# A minibinder's sheet against the helices of a TetR regulator

The starting design was a 93-residue minibinder that laid three strands and a loop across a mostly helical face of its target, a TetR family transcriptional regulator from Bacteroidales.

Target: MNDTRNEIIRLGSELIRSIGYNAFSYADISKALGIKNAAIHYYFPSKSDLGVEIIQRNIYAFKELVDSWKKLDYRKQFYNYVHMHDSFVENHWVCVVGALSPSFDTLPENMQKKLRELVNLILKWLTDLLEVGLQTKVFSFNEQPQIKAYMVHSALLSSLQMNKVLRNDVYKSIQAGLLSI

Starting binder: SKTIEFPADSLGYFKLSDGRMYILAAYVIDEDLVRIRVFDSGGTLLQTVDVDVDKDAKKVKVDEFEIAFKVTKTDDPDNDSGKLVTATLTKLN

Modelled complex:
């Protein structure tokens, strides 16, 4: 699918992850695509309509990925989760959660609600994986599973931010530390 | 054209010179069938394709490109899925 609506969503997502939600306008998108602002407003009457759609697509993508991992060993599922954003490293992108959370209080309520849904979905899945992995002795750690999930998710968010700032092997170093459990 | 290989239980990706990316998520349906999902960097699902193991490649269109997927059995001890995805991205025109 390469229609105009999908191109707007793709570019909006890249702008969110590179410069942040509050740093771009529809004019930046329309100039990049060679279309009029009115065409963007046709698909997304408000910027928050675009923002919600971008978050919703990340929700669907996460659900599809973890569903596809259901039959894998728990350690492989964790490995795939930790590697989920490897493709962002060369562009020095952050993930959508890491991009939106610093300015959360400035986001419209519909985006706040959708972002909270995404974060809760990720943490629920990760907590459940860590819990069953601990119970079956696939993983070994001292924290309660939910606390470990917070630490892992936070470290992954930060690893992309540190990659953007440092431009060195920090992302791989953090991954290696996380995978040692 | 670009070619990548990755285990049929893992992620692969293409990075284009214009900054676009395609993320390829593979998983084994059964001994003879692998499902591959293609996402863009925004999380949009672009294609789902089921590829027969040890058969001719399956081709899908993504934007101005074609991706040809071939899945082969492997005895590589580091590949727990027992199957290798070979994906080739070719510009159409």
């Amino acid at each position: 699918m390469n229609d105009t609506r999908n191109e707007i969503i793709r570019l909006g997502s890249e702008l969110i992850r590179s410069i942040g939600y509050n740093a771009f306008s529809y004019a930046d998108i329309s100039k990049a695509l060679g279309i009029k602002n009115a065409a963007i407003h046709y698909y997304f009457p408000s910027k928050s309509d675009l923002g919600v759609e971008i978050i919703q697509r990340n929700i669907y993508a996460f659900k599809e990925l973890v569903d596809s991992w259901k039959k894998l060993d728990y350690r492989k599922q964790f490995y795939n989760y930790v590697h989920m954003h490897d493709s962002f490293v060369e562009n020095h992108w952050v993930c959508v959660v890491g991009a939106l959370s610093p300015s959360f209080d400035t986001l419209p309520e519909n985006m706040q609600k959708k972002l909270r849904e995404l974060v809760n979905l990720i943490l629920k899945w990760l907590t459940d994986l860590l819990e069953v992995g601990l119970q079956t002795k696939v993983f070994s750690f001292n924290e309660q599973p939910q606390i470990k999930a917070y630490m892992v998710h936070s470290a992954l968010l930060s690893s992309l931010q540190m990659n953007k700032v440092l431009r060195n092997d920090v992302y791989k170093s953090i991954q290696a530390g996380l995978l040692s459990i | 054209s670009k070619t990548i290989e990755f285990p049929a239980d893992s992620l692969g990706y293409f990075k284009l010179s214009d900054g676009r990316m395609y993320i390829l998520a593979a998983y084994v349906i059964d001994e003879d069938l692998v499902r591959i999902r293609v996402f863009d960097s925004g999380g949009t699902l672009l294609q789902t394709v089921d590829v027969d193991v040890d058969k001719d490649a399956k081709k899908v269109k993504v934007d101005e490109f074609e991706i040809a997927f071939k899945v082969t059995k492997t005895d590589d001890p580091d590949n727990d899925s027992g199957k290798l995805v070979t994906a080739t991205l070719t510009k159409l025109n």

All structures and changes in binding described here were computed, not measured.

On strand 2, the binder's D9 and K15 formed salt bridges with target K76 and E90, while L11 and Y13 rested on target M84 and S87. Strand 3 set M21 against target S87 and W93. Strand 4 paired R37 with target E64, and the following loop hydrogen bonded to target E14, R17 and R57. Each mutant was built on the best design so far, the reference, and compared with it.

## Strand 2 near target K76

Against the target, the D9N mutant was predicted to perform far worse than the starting design. The aspartate had lain against target L72 and K76, forming a salt bridge with the lysine and a backbone hydrogen bond with target N80. Asparagine keeps the shape without the charge, which suggests that the carboxylate mattered, but the mutant could not be placed reliably enough to show how.

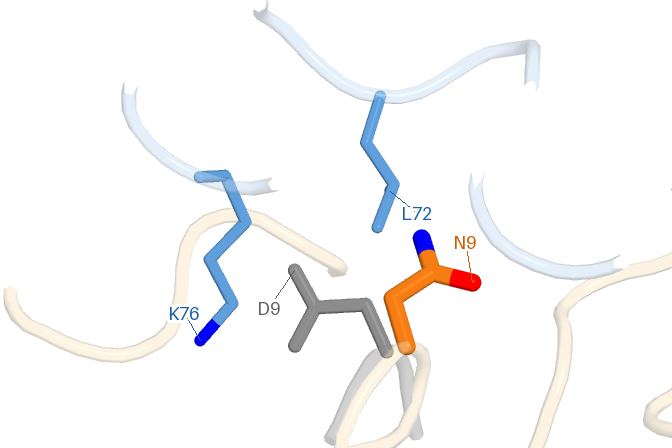
D9N laid onto the earlier design's pose, with the old side chain gray, the new one orange, and target L72 and K76 blue. The close-ups each come from a single predicted structure, whose polar contacts are dashed; the description keeps to bonds found in a majority of the models.

## The loop and strand 4

As for G43Q, the binder ended up with about the same predicted binding. Glycine had only grazed target R57 and A61, whereas glutamine lay against both and reached target N58. Binder F39 lost its contact with target A61, which may have offset the gain.

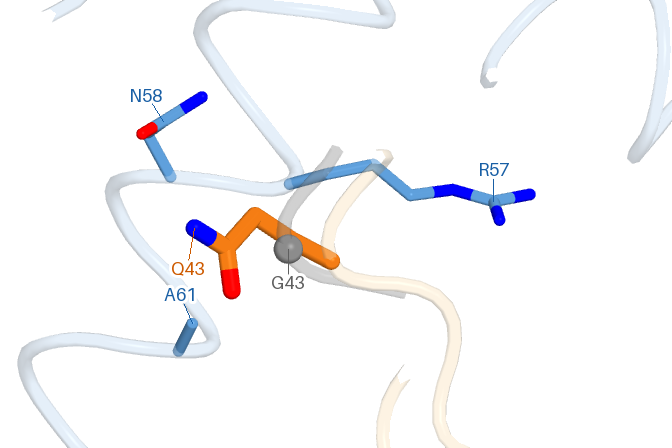
G43Q beside target R57, N58 and A61.

The computed result for T44L was essentially unaltered binding. Threonine's hydrogen bond to target R57 gave way to leucine packing against target N6 and R57, apparently an even trade. The starting design remained the reference.

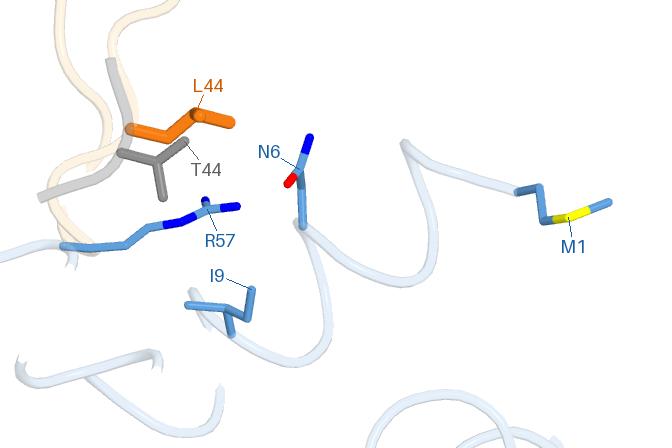
T44L with target M1, N6, I9 and R57.

The G43M mutant performed far better than the reference in the prediction and was carried forward. Where glycine had offered almost nothing, methionine covered target R57, N58 and A61 and extended to target F88. Glutamine had reached the first three without benefit, so the likely advantage was a flexible, nonpolar side chain that could meet the aromatic ring.

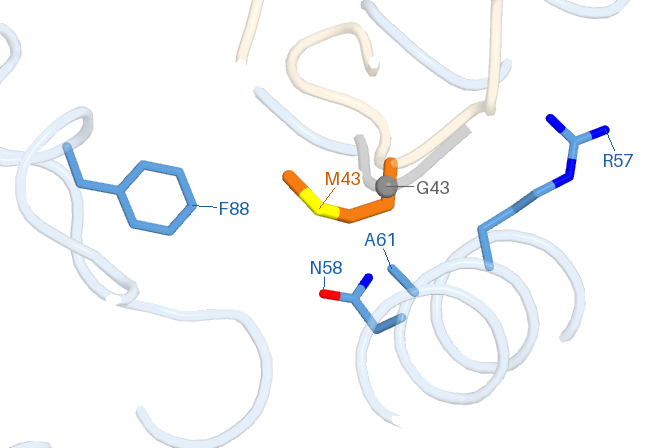
G43M among target R57, N58, A61 and F88.

With F39M, the binder was predicted to bind far worse. The phenylalanine on strand 4 had sat on target A61, which methionine scarcely reached. A broad, rigid ring probably covers such a small residue better than a flexible chain does. Farther off, binder D9 and S10 lost contacts with target K76.

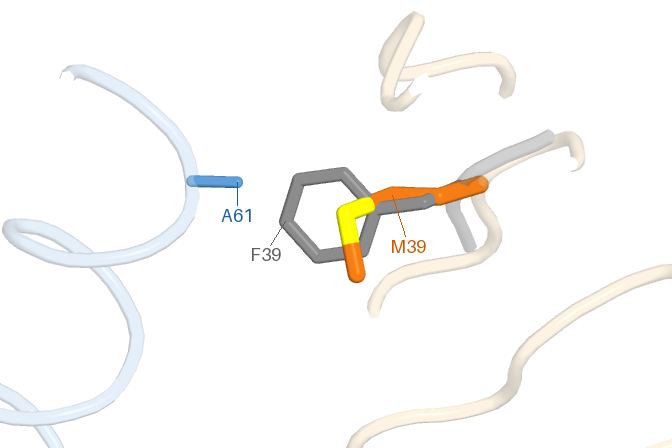
F39M opposite target A61.

## Across strands 2 and 3

For I23N, the computation gave tighter binding, and this mutant became the reference. Isoleucine on strand 3 had only brushed target S87, whereas asparagine hydrogen bonded to it, plausibly a better match for a small polar residue. Binder V28 and I29 also gained backbone hydrogen bonds to target K71, while D9 and S10 let go of target K76. The salt bridge there was evidently dispensable in this pose.

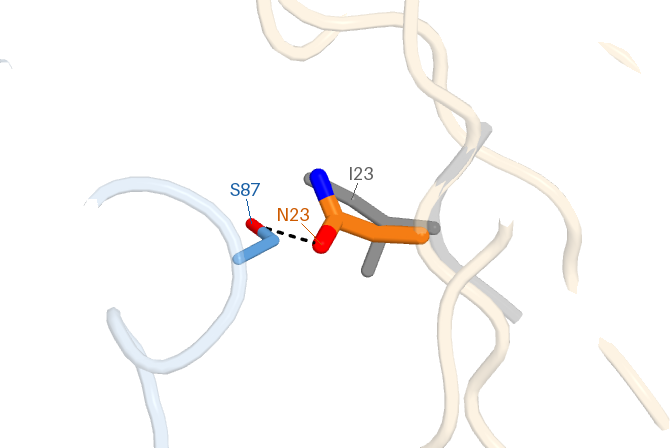
I23N next to target S87.

Against the target, I29E was modelled on par with the reference and was not kept. The glutamate found no lasting partner, and the backbone hydrogen bonds from binder positions 28 and 29 to target K71 disappeared. Those bonds therefore seemed to contribute little.

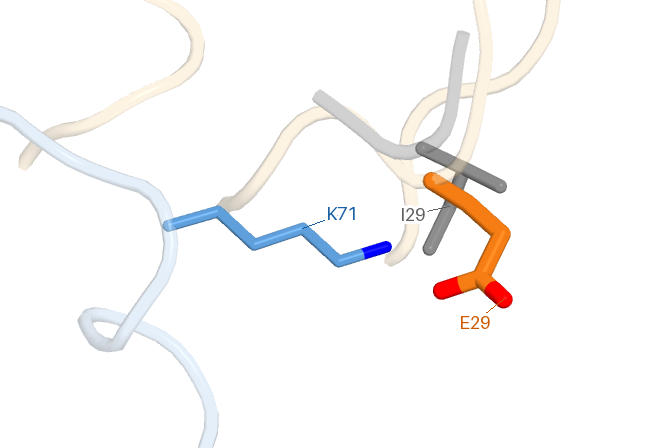
I29E near target K71.

As for R20D, predicted binding stayed about where it was, and the reference stood. The binder's arginine had lain against target R10, and aspartate turned that like-charge pairing into a salt bridge. However, binder M43 lost contact with target R57 and F88, perhaps cancelling the benefit.

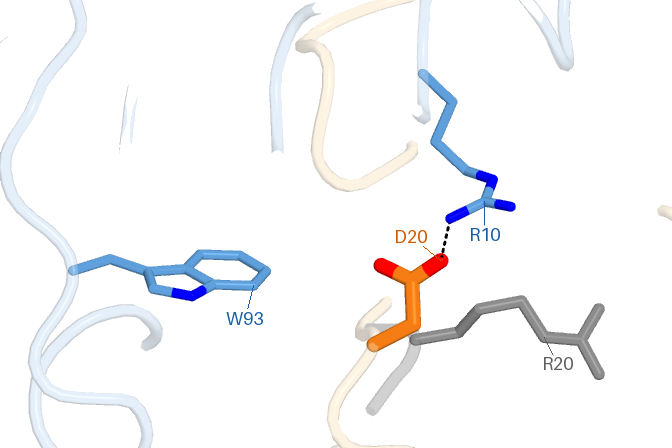
R20D with target R10 and W93.

Computed binding for Y13Q was far weaker. The tyrosine on strand 2 had stretched over target D86 and S87, and with glutamine no dependable pose emerged. The flat ring may have supplied a packing surface that a slender polar side chain could not.

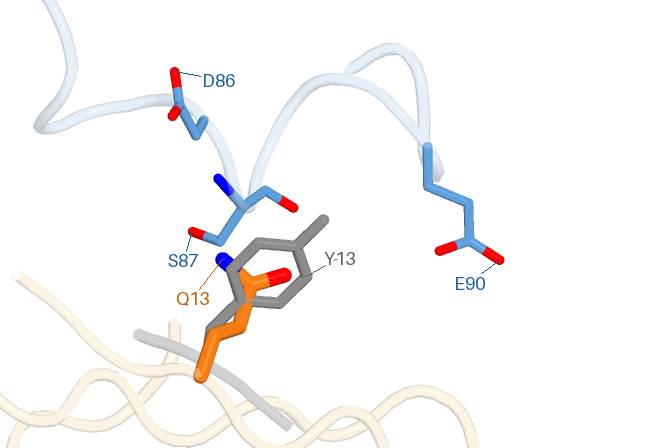
Y13Q facing target D86, S87 and E90.

The R20T mutant performed on par with the reference in the model. Threonine gave up the contact with target R10, and binder M43 again drew away from target R57 and F88. With positive, negative and neutral side chains all faring alike, position 20 looked permissive.

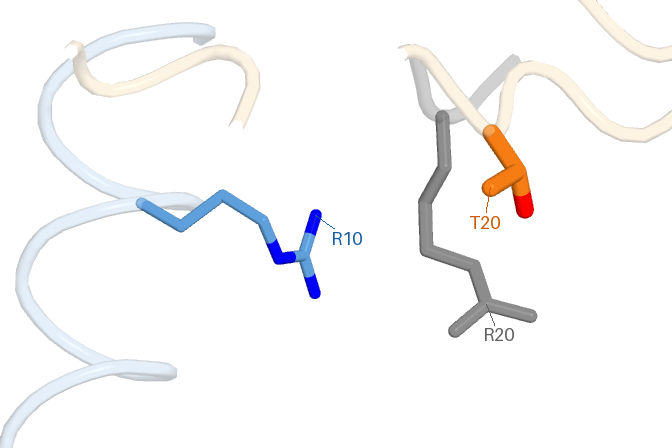
R20T beside target R10.

With D9L, the binder ended up with far worse predicted binding and no trustworthy placement. In the reference, the aspartate still touched target L72 and kept its backbone hydrogen bond to target N80. Leucine is nonpolar like that neighbouring target leucine, so the result suggests that hydrophobic contact was not the main need here.

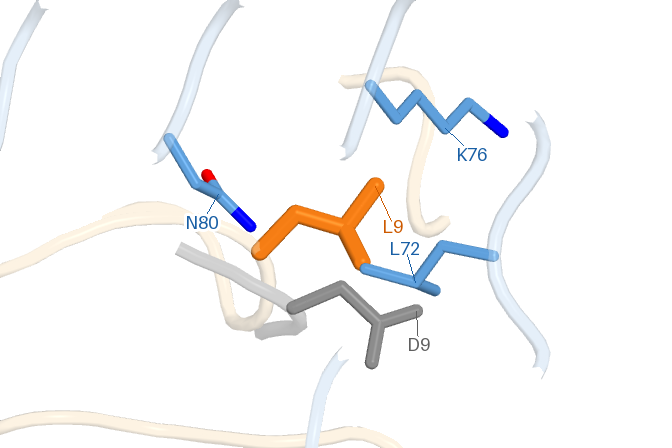
D9L with target L72, K76 and N80.

The calculation for D9P likewise gave far weaker binding and left the pose uncertain. Proline lacks an amide hydrogen and often distorts strands, which could have disrupted the backbone bond to target N80. Yet asparagine and leucine had also fared badly, pointing to a preference for aspartate that the contacts did not fully explain.

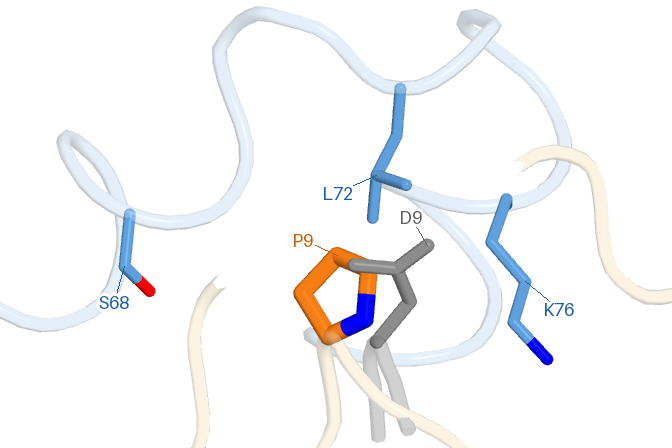
D9P with target S68, L72 and K76.

## Around target S87 and W93

Against the target, Y13H+S41K was predicted to perform far worse than the reference. Y13 had covered target D86 and S87, while S41 had nestled against target E14 and W93, hydrogen bonding to E14 and, through the backbone, to target R17. The mutant had no reliable pose. Either the smaller ring or the long, charged lysine could have been responsible, and their effects could not be separated.

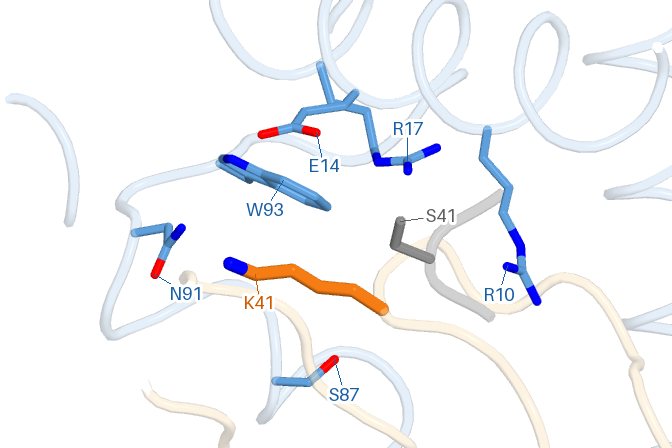
The S41K mutation of Y13H+S41K, with target residues including R10, E14, R17 and W93.

As for Y13W, the binder was expected to bind about as well as before, and tyrosine stayed. Tryptophan covered the same target residues, D86 and S87, while binder L11 gained contact with target M84. Set beside the glutamine and histidine mutants, this suggested that a large aromatic ring suits the position.

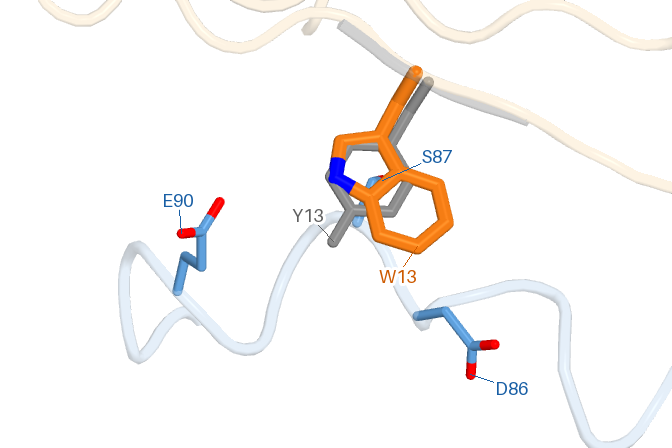
Y13W facing target D86, S87 and E90.

Computed binding for M21I+L45K was tighter, and both mutations were carried forward. Isoleucine kept methionine's contacts with target S87 and W93 and added target F88. In the loop, leucine had had no steady partner, whereas lysine formed a salt bridge with target E64. Binder S41 also moved its backbone hydrogen bond from target R17 to S13, and the bonds to target K71 were lost. Better nonpolar packing, the new charge pair or both could explain the gain, since neither mutation was tried alone.

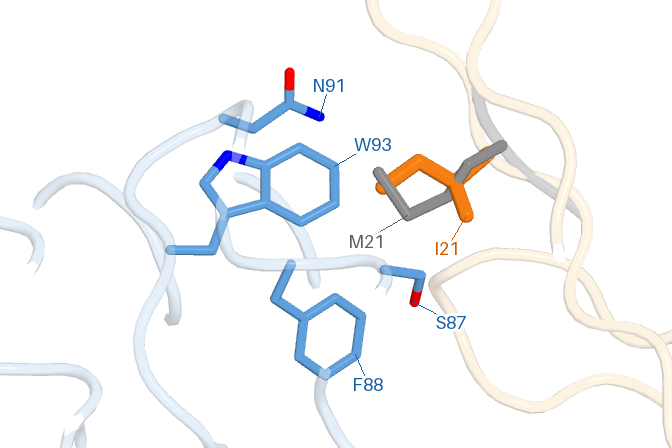
The M21I mutation of M21I+L45K, with target S87, F88, N91 and W93.

The S41Y mutant performed worse than the reference in the prediction. Serine had hydrogen bonded to target E14 and, through the backbone, to target S13. Tyrosine lost both bonds and leaned on target R10 and W93. New salt bridges from binder D40 and D63 to target R10 did not make up the difference, so a small polar residue seemed to fit best.

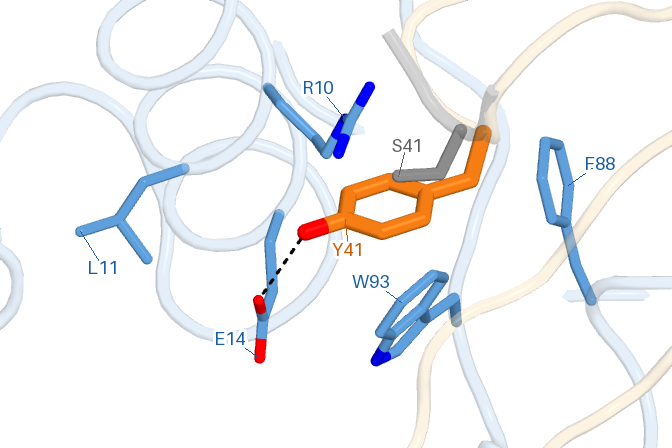
S41Y among target R10, L11, E14, F88 and W93.

With N23R, the binder ended up with worse predicted binding. The hydrogen bond to target S87 was lost, and arginine only skimmed target A61, L65 and M84, a nonpolar patch that probably offered its charge little. Binder F39 also came off target A61.

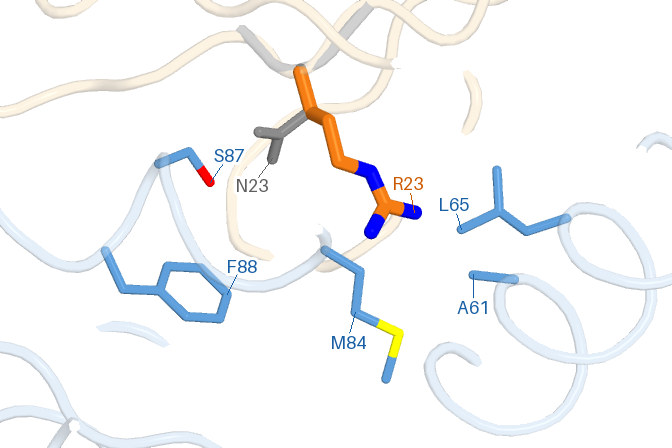
N23R with target A61, L65, M84, S87 and F88.

## The whole interface

The best design of the series was M21I+I23N+G43M+L45K, with a confidently modelled interface and far better predicted binding than the start.

Final binder: SKTIEFPADSLGYFKLSDGRIYNLAAYVIDEDLVRIRVFDSGMTKLQTVDVDVDKDAKKVKVDEFEIAFKVTKTDDPDNDSGKLVTATLTKLN

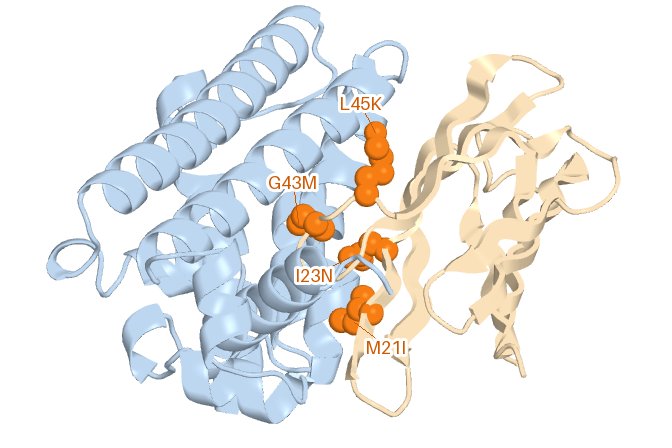
The final complex, with the target pale blue, the binder pale orange and the side chains that differ from the start as orange spheres.

Against this target, the predictions favored a binder with methionine at 43, over target R57, N58 and A61, and a compact hydrogen-bonding residue at 23, facing target S87. As a pair, they also favored isoleucine at 21, against target F88 and W93, and lysine at 45, opposite target E64. They favored keeping aspartate at 9, a large aromatic at 13, phenylalanine at 39 and serine at 41, while binder positions 20, 29 and 44 tolerated the mutations tried. They argued against replacing the aspartate at 9, removing the ring at 13 or 39, adding bulk at 41, or putting a long, charged side chain at 23.